Let's begin with the surface that the binder covered. Our target was a sterol-binding domain protein, from Herpetosiphonaceae, and the site was a largely hydrophobic stretch of helices, strands and loops, with polar groups scattered among them. Against it lay a minibinder of 66 residues, which met it with two helices.

Here is the target: MADLSTITVSDYIATALPEQLASQSGGLEDATYAIQYLVDGTAYAVSYSAGRGEVVNGTVENPLLTVTLDEPTWRGVITEETASADALVSPAKMSASRMEKLQNLKGKFNLELTKADGSVAYSTTTFNGVDTPEVTLMMKAEDYAKILKGELNSQMAFMTGKLKFKGDMNFLMKLGTLM

And here is the starting binder: MFFLFFIMRMIKEITEQMEELIEKLREMAEGEGDEEIEEEYREKMEELSEQIEQFQEFMEEDREDN

The predicted pose of the binder on its target:
Amino acid sequence: MADLSTITVSDYIATALPEQLASQSGGLEDATYAIQYLVDGTAYAVSYSAGRGEVVNGTVENPLLTVTLDEPTWRGVITEETASADALVSPAKMSASRMEKLQNLKGKFNLELTKADGSVAYSTTTFNGVDTPEVTLMMKAEDYAKILKGELNSQMAFMTGKLKFKGDMNFLMKLGTLM
Amino acid sequence: MFFLFFIMRMIKEITEQMEELIEKLREMAEGEGDEEIEEEYREKMEELSEQIEQFQEFMEEDREDN
Repeated sequence: MADLSTITVSDYIATALPEQLASQSGGLEDATYAIQYLVDGTAYAVSYSAGRGEVVNGTVENPLLTVTLDEPTWRGVITEETASADALVSPAKMSASRMEKLQNLKGKFNLELTKADGSVAYSTTTFNGVDTPEVTLMMKAEDYAKILKGELNSQMAFMTGKLKFKGDMNFLMKLGTLM
Repeated sequence: MFFLFFIMRMIKEITEQMEELIEKLREMAEGEGDEEIEEEYREKMEELSEQIEQFQEFMEEDREDN
């Protein structure tokens, strides 16, 4: 297995990602959809059909989701979780109900995690290629890590102002129905 | 999970909290008649900064759908 802490995006999509996708099977076999990834301007996608994912080098048309990350954030994702960590959209975890909801969502969700040095780890998920409505979740990276560890409750973080939203609340409520 | 699964789970939990607050406000508006409870919820909303403003905008849109 390549060392994911130092692997390039190019090597990841040529080696580790195809192996991870090959271990995923089943789920909604009659759905065809793609997830576009943009990592600091480097594009790759996963195209799902017949219950299987295939790596695409570059861009696809009409992706269900477009996920934009900077490289440090992308590296955090690939090193901390398996490819199946995107279970929301993987064929093994896709249901007809979830697919219908995803196909009917249009808009952009942003995550802004402010680090101790003041810099921001930023990611974007665009649903079905439409940039509006838009909603942004904002919090300290430290508090996000506490929620991951179970040291801070997400509802408490919201109620005490550690986790904030800006933008379209109706879109946010629709996102809440995806799980 | 760092990204989509965990983020969407957090959003689900928070939107459930928002739904609970909305329901309490609707109970107050439907004439349960306790002005002291309404003031308490109003004060709590003011403490939630920008979330209070967005929450109030959501409540107005929900009423228009009715």

Every structure and outcome you'll hear about was computed, and none was confirmed by experiment. Each mutant was made from the best design so far and compared with it.

## Mutant 1: M1Y, Q17N

Per the model, M1Y with Q17N probably enhanced recognition of the target. In the binder's opening loop, Tyr1 only grazed the target, as methionine had. In the first helix, Gln17 had rested on target Phe158 and Met159, whereas the shorter asparagine just brushed Gln155. Binder Lys24 and Leu25 now reached target Met159, although binder Met18 lost some packing. Neither mutation could be credited alone, and both were carried forward.

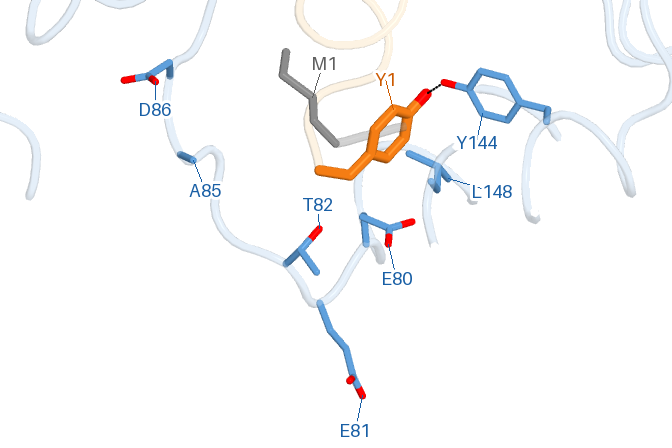
M1Y near target Glu80 and Tyr144, with the old side chain gray, the new one orange and target residues blue. Each close-up shows one of several predicted models, with close polar atoms joined by dashes; some don't hold up in repeat predictions, and the text doesn't count them.

## Mutant 2: E13K

My read on E13K was a large predicted loss in affinity. Binder Glu13, in the first helix, had hydrogen-bonded to target Ser154 and Gln155. With lysine, the model could not place the binder reliably. Reversing the charge and removing a hydrogen-bond acceptor may have been responsible.

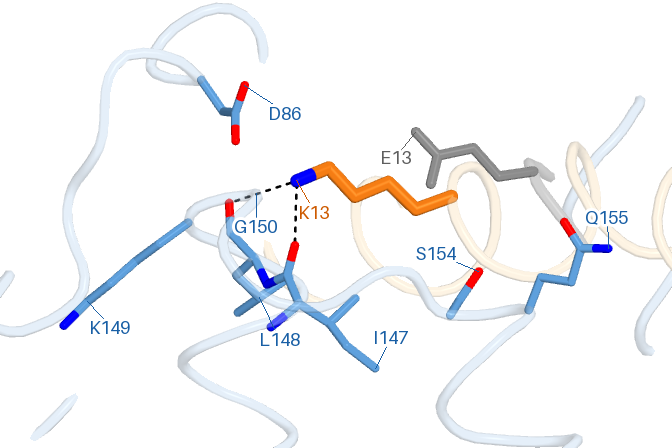
E13K beside target Ser154 and Gln155.

## Mutant 3: M10Q, F58E

On a quick pass, M10Q with F58E seemed to hurt predicted binding badly. Binder Met10 had lain against target Tyr144, Ile147 and Ser154, and Phe58, in the second helix, against target Asn170 and Met173. No trustworthy complex emerged. Both mutations put polar groups where greasy ones had packed, so either could have been the cause.

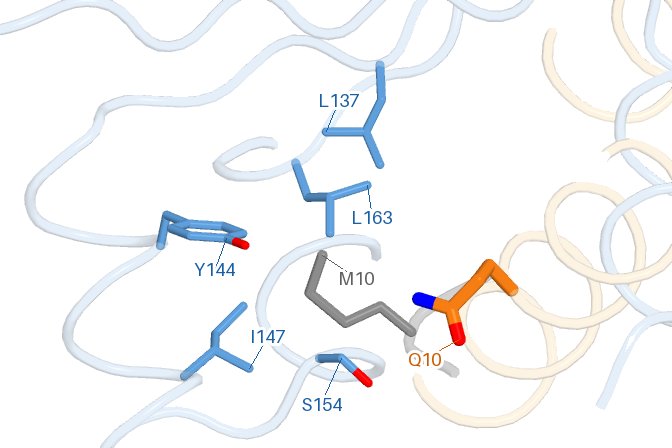
M10Q overlaid on the earlier pose, near target Tyr144, Ile147 and Ser154.

## Mutant 4: K12F

K12F came out as sharply affinity-lowering in the prediction. Binder Lys12 had leaned on target Gly176 and Met179, and with phenylalanine the binder's position became uncertain. Perhaps a rigid ring could not fit where a flexible chain had.

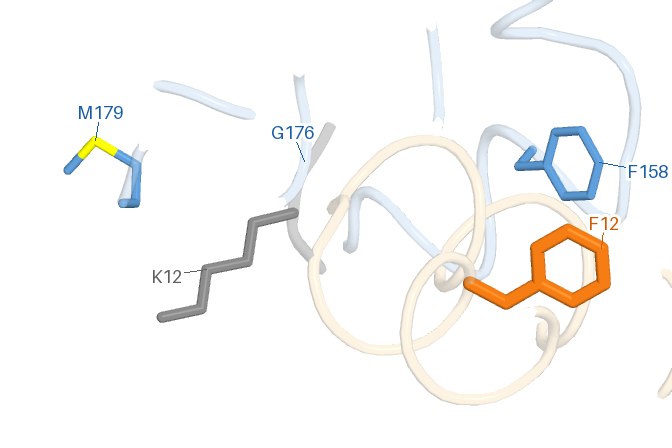
K12F overlaid on the earlier pose, near target Gly176 and Met179.

## Mutant 5: K44R

The K44R mutant was expected to gain affinity. In the binder's second helix, Lys44 had simply touched target Thr160. Arginine hydrogen-bonded to the backbone of target Phe158 and Leu163 and lay against Met159 and Gly161. Its guanidinium group can donate to several carbonyls at once, which likely outweighed some packing lost elsewhere. Arg44 stayed.

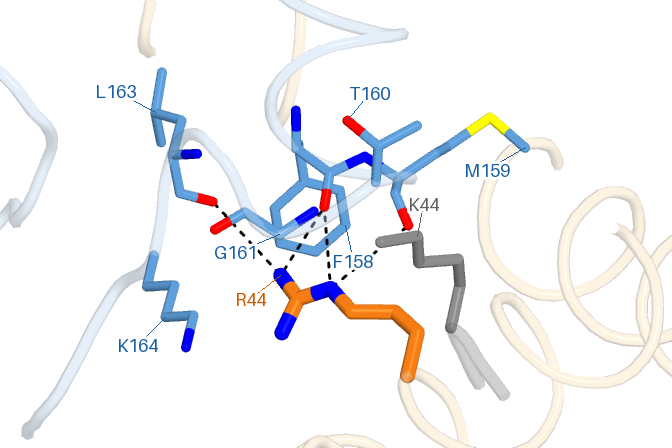
K44R among target Phe158, Met159, Gly161 and Leu163.

## Mutant 6: K24I

The K24I mutant's modelled binding fell far below that of the best design so far. Binder Lys24 had rested on target Met159, and isoleucine left no dependable pose. Lysine's reach or charge may have mattered, but that contact alone hardly explained the drop.

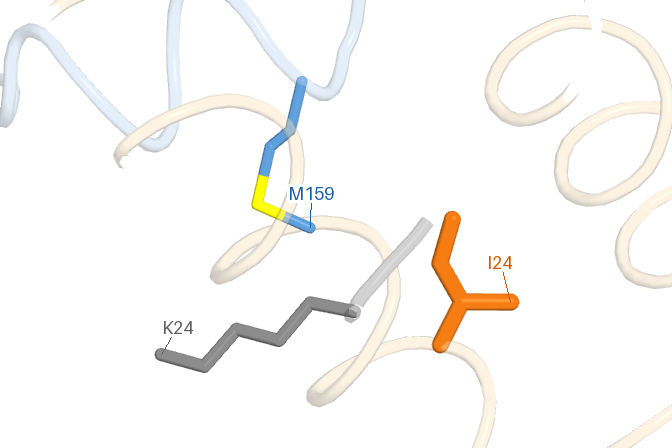
K24I overlaid on the earlier pose, beside target Met159.

## Mutant 7: F2Y, F5L, L25Y, Y41E

Per the model, combining F2Y, F5L, L25Y and Y41E probably impaired recognition severely. Binder Phe2 had nestled among target Val67, Val77, Leu111 and Ser123, while tyrosine only skimmed Ala85. Binder Leu5 gave up target Ala87, Tyr25 loosened from target Met159, and Glu41 made no lasting contact. Binder Arg44 also lost its bond to target Leu163. The blame could not be divided.

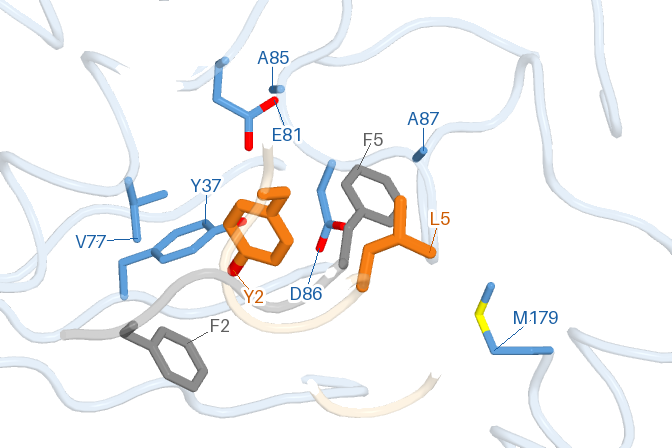
F2Y and F5L near target Val77, Ala85, Ala87 and Met179, with the old binder overlaid on the new pose.

## Mutant 8: M10A

For M10A, my read was probably no real difference in predicted affinity. Alanine surrendered methionine's contacts with target Tyr144 and Ile147, but binder Phe3 picked up Tyr144, perhaps compensating. So position 10 did not need bulk, and the earlier double mutant more likely suffered from glutamine's polarity or from F58E. Met10 was retained.

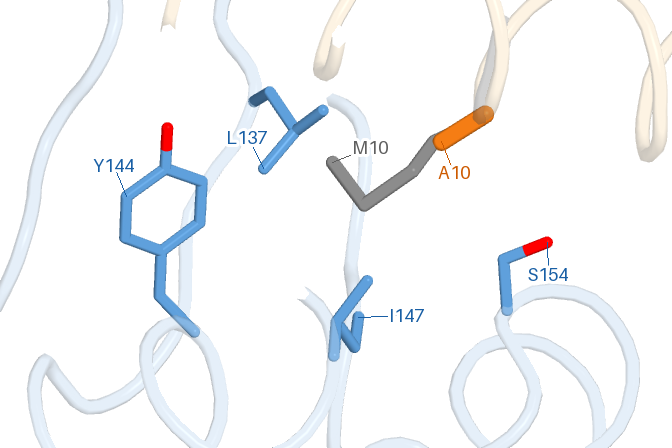
M10A facing target Tyr144, Ile147 and Ser154.

## Mutant 9: F2L, R9Y

At a glance, F2L with R9Y seemed neutral for predicted binding. Binder Leu2 let go of the hydrophobic patch around target Val77, and Tyr9, like arginine, only skimmed target Met179. Phe2 therefore looked more dispensable than its contacts suggested. The pair was set aside.

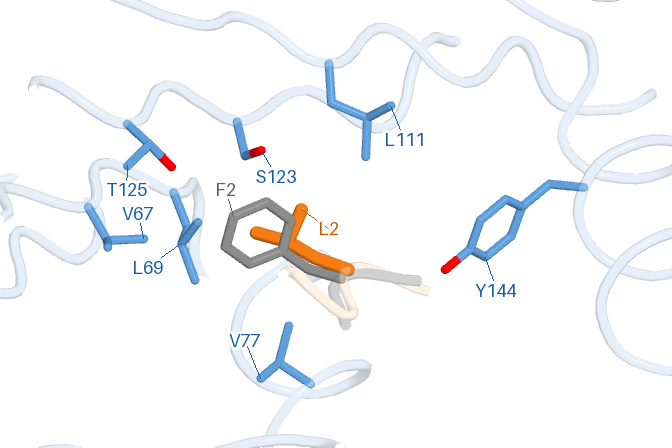
F2L near target Val67, Val77, Leu111 and Ser123.

## Mutant 10: L21I

The model marked L21I as affinity-enhancing. Binder Leu21, in the first helix, had touched target Gln155 and Met159. Isoleucine kept both and added Phe158, while binder Ile7 regained target Leu111. Branching nearer the backbone apparently suited this surface, and Ile21 was carried forward.

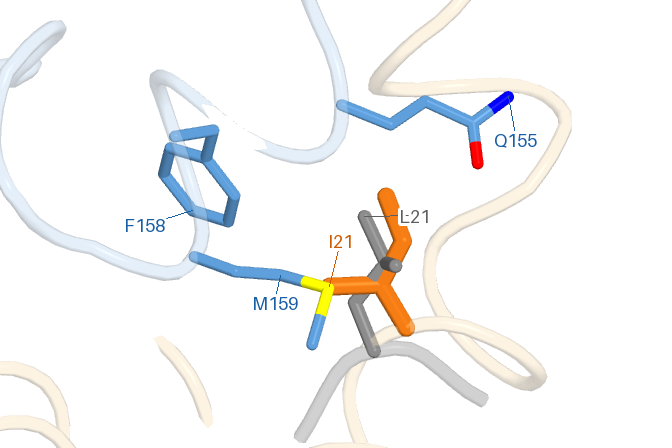
L21I against target Gln155, Phe158 and Met159.

## Mutant 11: F5M, T15K, K24Q, Q51R

The mutant carrying F5M, T15K, K24Q and Q51R was predicted to lose much of its affinity. Binder Phe5 had covered target Ala87, Leu88 and Met179; Thr15, target Leu172 and Met173; and Lys24, target Met159. Binder Gln51 had hydrogen-bonded to the backbone of target Phe165. No convincing pose remained. New positive charges beside hydrophobic residues could have been costly, though no mutation was isolated.

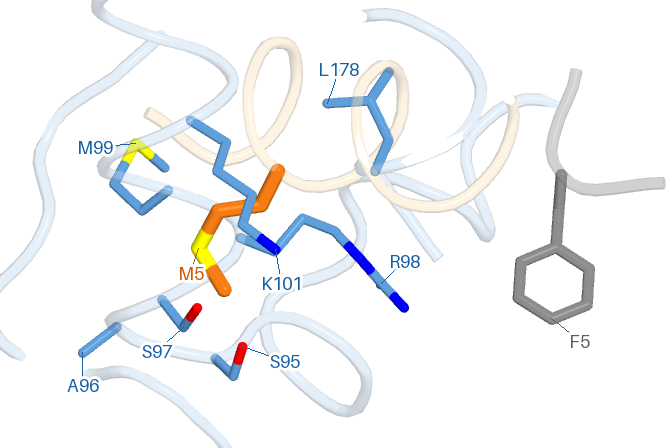
F5M overlaid on the earlier pose, near target Arg98, Met99 and Leu178.

## Mutant 12: L4E

With L4E, computed binding paralleled the best design so far. Binder Leu4, early in the first helix, had touched target Leu88, while glutamate found no stable partner. That contact apparently contributed little, and the mutation was not kept.

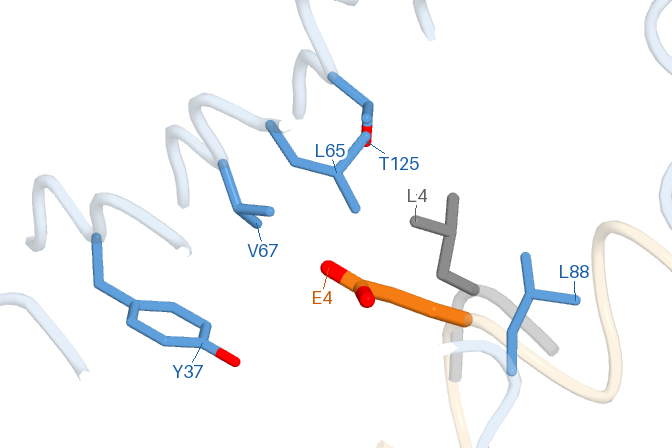
L4E near target Leu88 and Thr125.

## Mutant 13: I14M

According to the model, I14M probably did great harm to recognition. Binder Ile14 had sat among target Ser154, Phe158, Leu163 and Phe165, and methionine touched the very same residues. The contacts thus offered no explanation, although a compact, branched side chain may fill this hollow better than a flexible one.

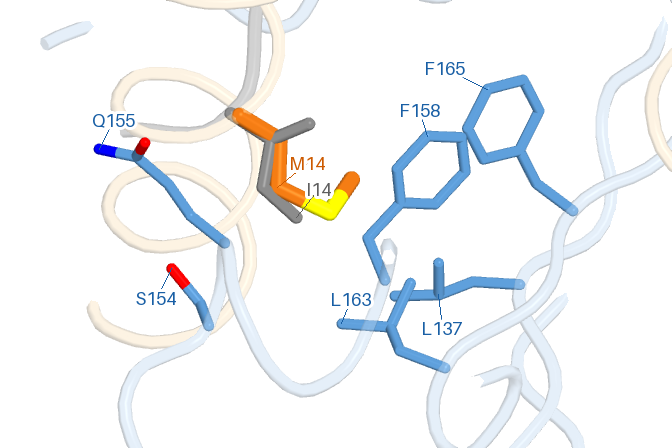
I14M among target Ser154, Phe158, Leu163 and Phe165.

## Mutant 14: F5M, R9L, E13Q, L25W

I read F5M, R9L, E13Q and L25W together as a large loss in predicted affinity. Binder Met5 traded target Leu88 for a backbone hydrogen bond with Asp86. Binder Leu9 remained marginal, Gln13 kept the bond to target Ser154, and Trp25 only brushed target Met159. Losing the ring at 5, the charge at 13 or the packing at 25 might each have contributed.

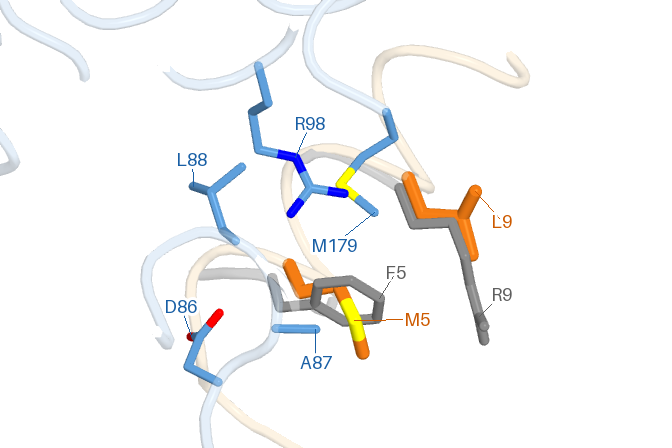
F5M and R9L near target Asp86, Ala87, Leu88 and Met179.

## Mutant 15: F2D, R9Y, L48I, F55Y

On a quick look, F2D, R9Y, L48I and F55Y together seemed to help predicted binding. Binder Asp2 left target Val77 and hovered by Asp86 and Ala87, while Tyr9 now settled against target Met179. In the second helix, Ile48 and Tyr55 preserved their predecessors' contacts with target Phe158 and Met173, respectively, and binder Gln51 gained packing against target Phe165. The credit belonged to the set, and all four were carried forward.

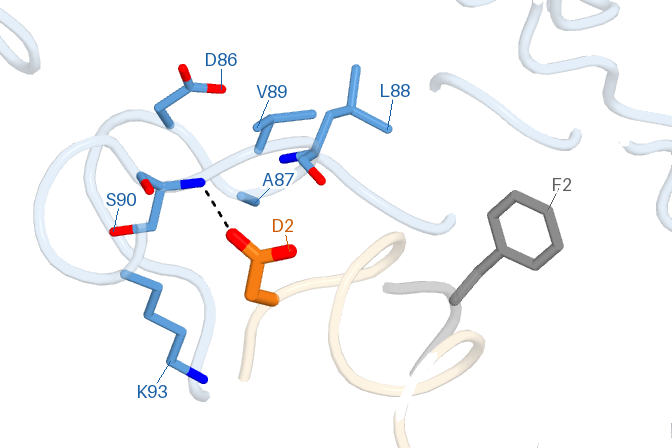
F2D near target Asp86 and Ala87, with the old binder overlaid on the new pose.

## Mutant 16: M18L

The prediction classed M18L as affinity-lowering. At binder position 18, leucine touched target Phe158 just as methionine had. However, binder Gln51 lost its packing against target Phe165, though Glu13 gained a backbone bond with target Gln155. Methionine's unbranched chain may have accommodated its neighbours better, and it stayed.

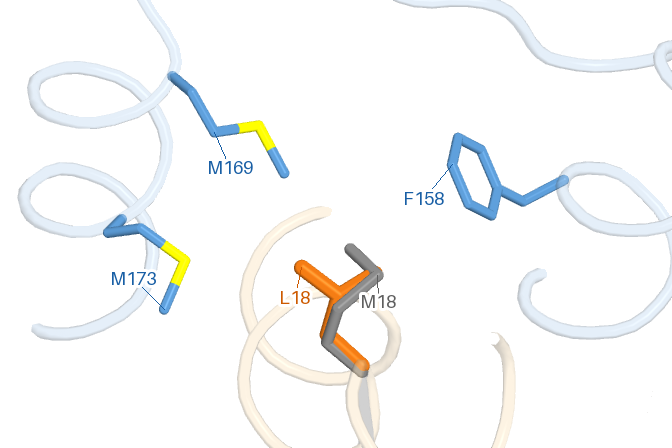
M18L near target Phe158, Met169 and Met173.

## Mutant 17: M8F

The M8F mutant was expected to keep the affinity of the best design so far. Binder Met8 had contacted target Phe109, Leu175, Leu178 and Met179. The ring exchanged Phe109 and Leu175 for Phe127, apparently an even hydrophobic trade, and was not adopted.

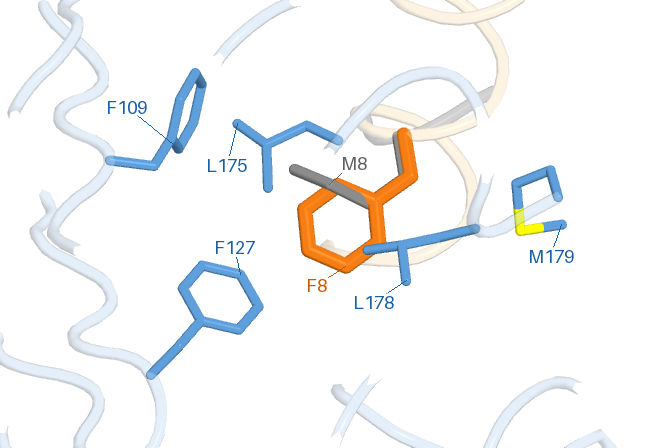
M8F among target Phe109, Phe127, Leu175, Leu178 and Met179.

## Where we ended up

The best design overall was mutant 15, carrying M1Y, F2D, R9Y, Q17N, L21I, K44R, L48I and F55Y. Its interface was modelled with confidence, and its predicted binding was far better than the starting design's.

Here is its sequence: YDFLFFIMYMIKEITENMEEIIEKLREMAEGEGDEEIEEEYRERMEEISEQIEQYQEFMEEDREDN

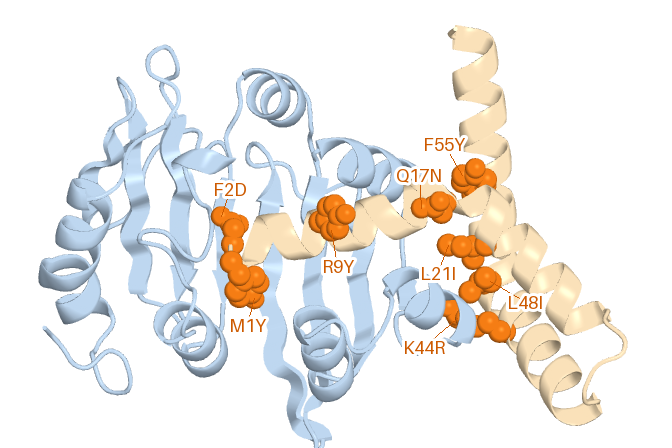
The final complex, with the target pale blue, the binder pale orange and side chains that differ from the start as orange spheres.

So what did this target want? The predictions favored a hydrophobic first helix, with binder Phe3, Phe6, Ile7, Met8 and Ile11 covering the surface around target Phe109, Leu111, Tyr144 and Leu175. Around target Phe158, shape mattered: they preferred isoleucine at binder positions 14 and 21 and methionine at 18. From the second helix, they favored Arg44 bonding to the target's backbone. Binder Gln51 and Gln54 made backbone bonds too, Glu47 paired with target Lys164, and Tyr55 and Phe58 covered target Met173, though none of these was tested alone.

Binder positions 2 and 4 looked forgiving, 8 accepted a ring, and 10 accepted alanine. The predictions argued against phenylalanine for binder Lys12, lysine for Glu13 and isoleucine for Lys24, and, less certainly, against replacing Phe5 or Leu25, which changed only in groups. Above all, they discouraged swapping the hydrophobic residues beside target Phe158 for lookalikes on the assumption that the same contacts meant the same fit.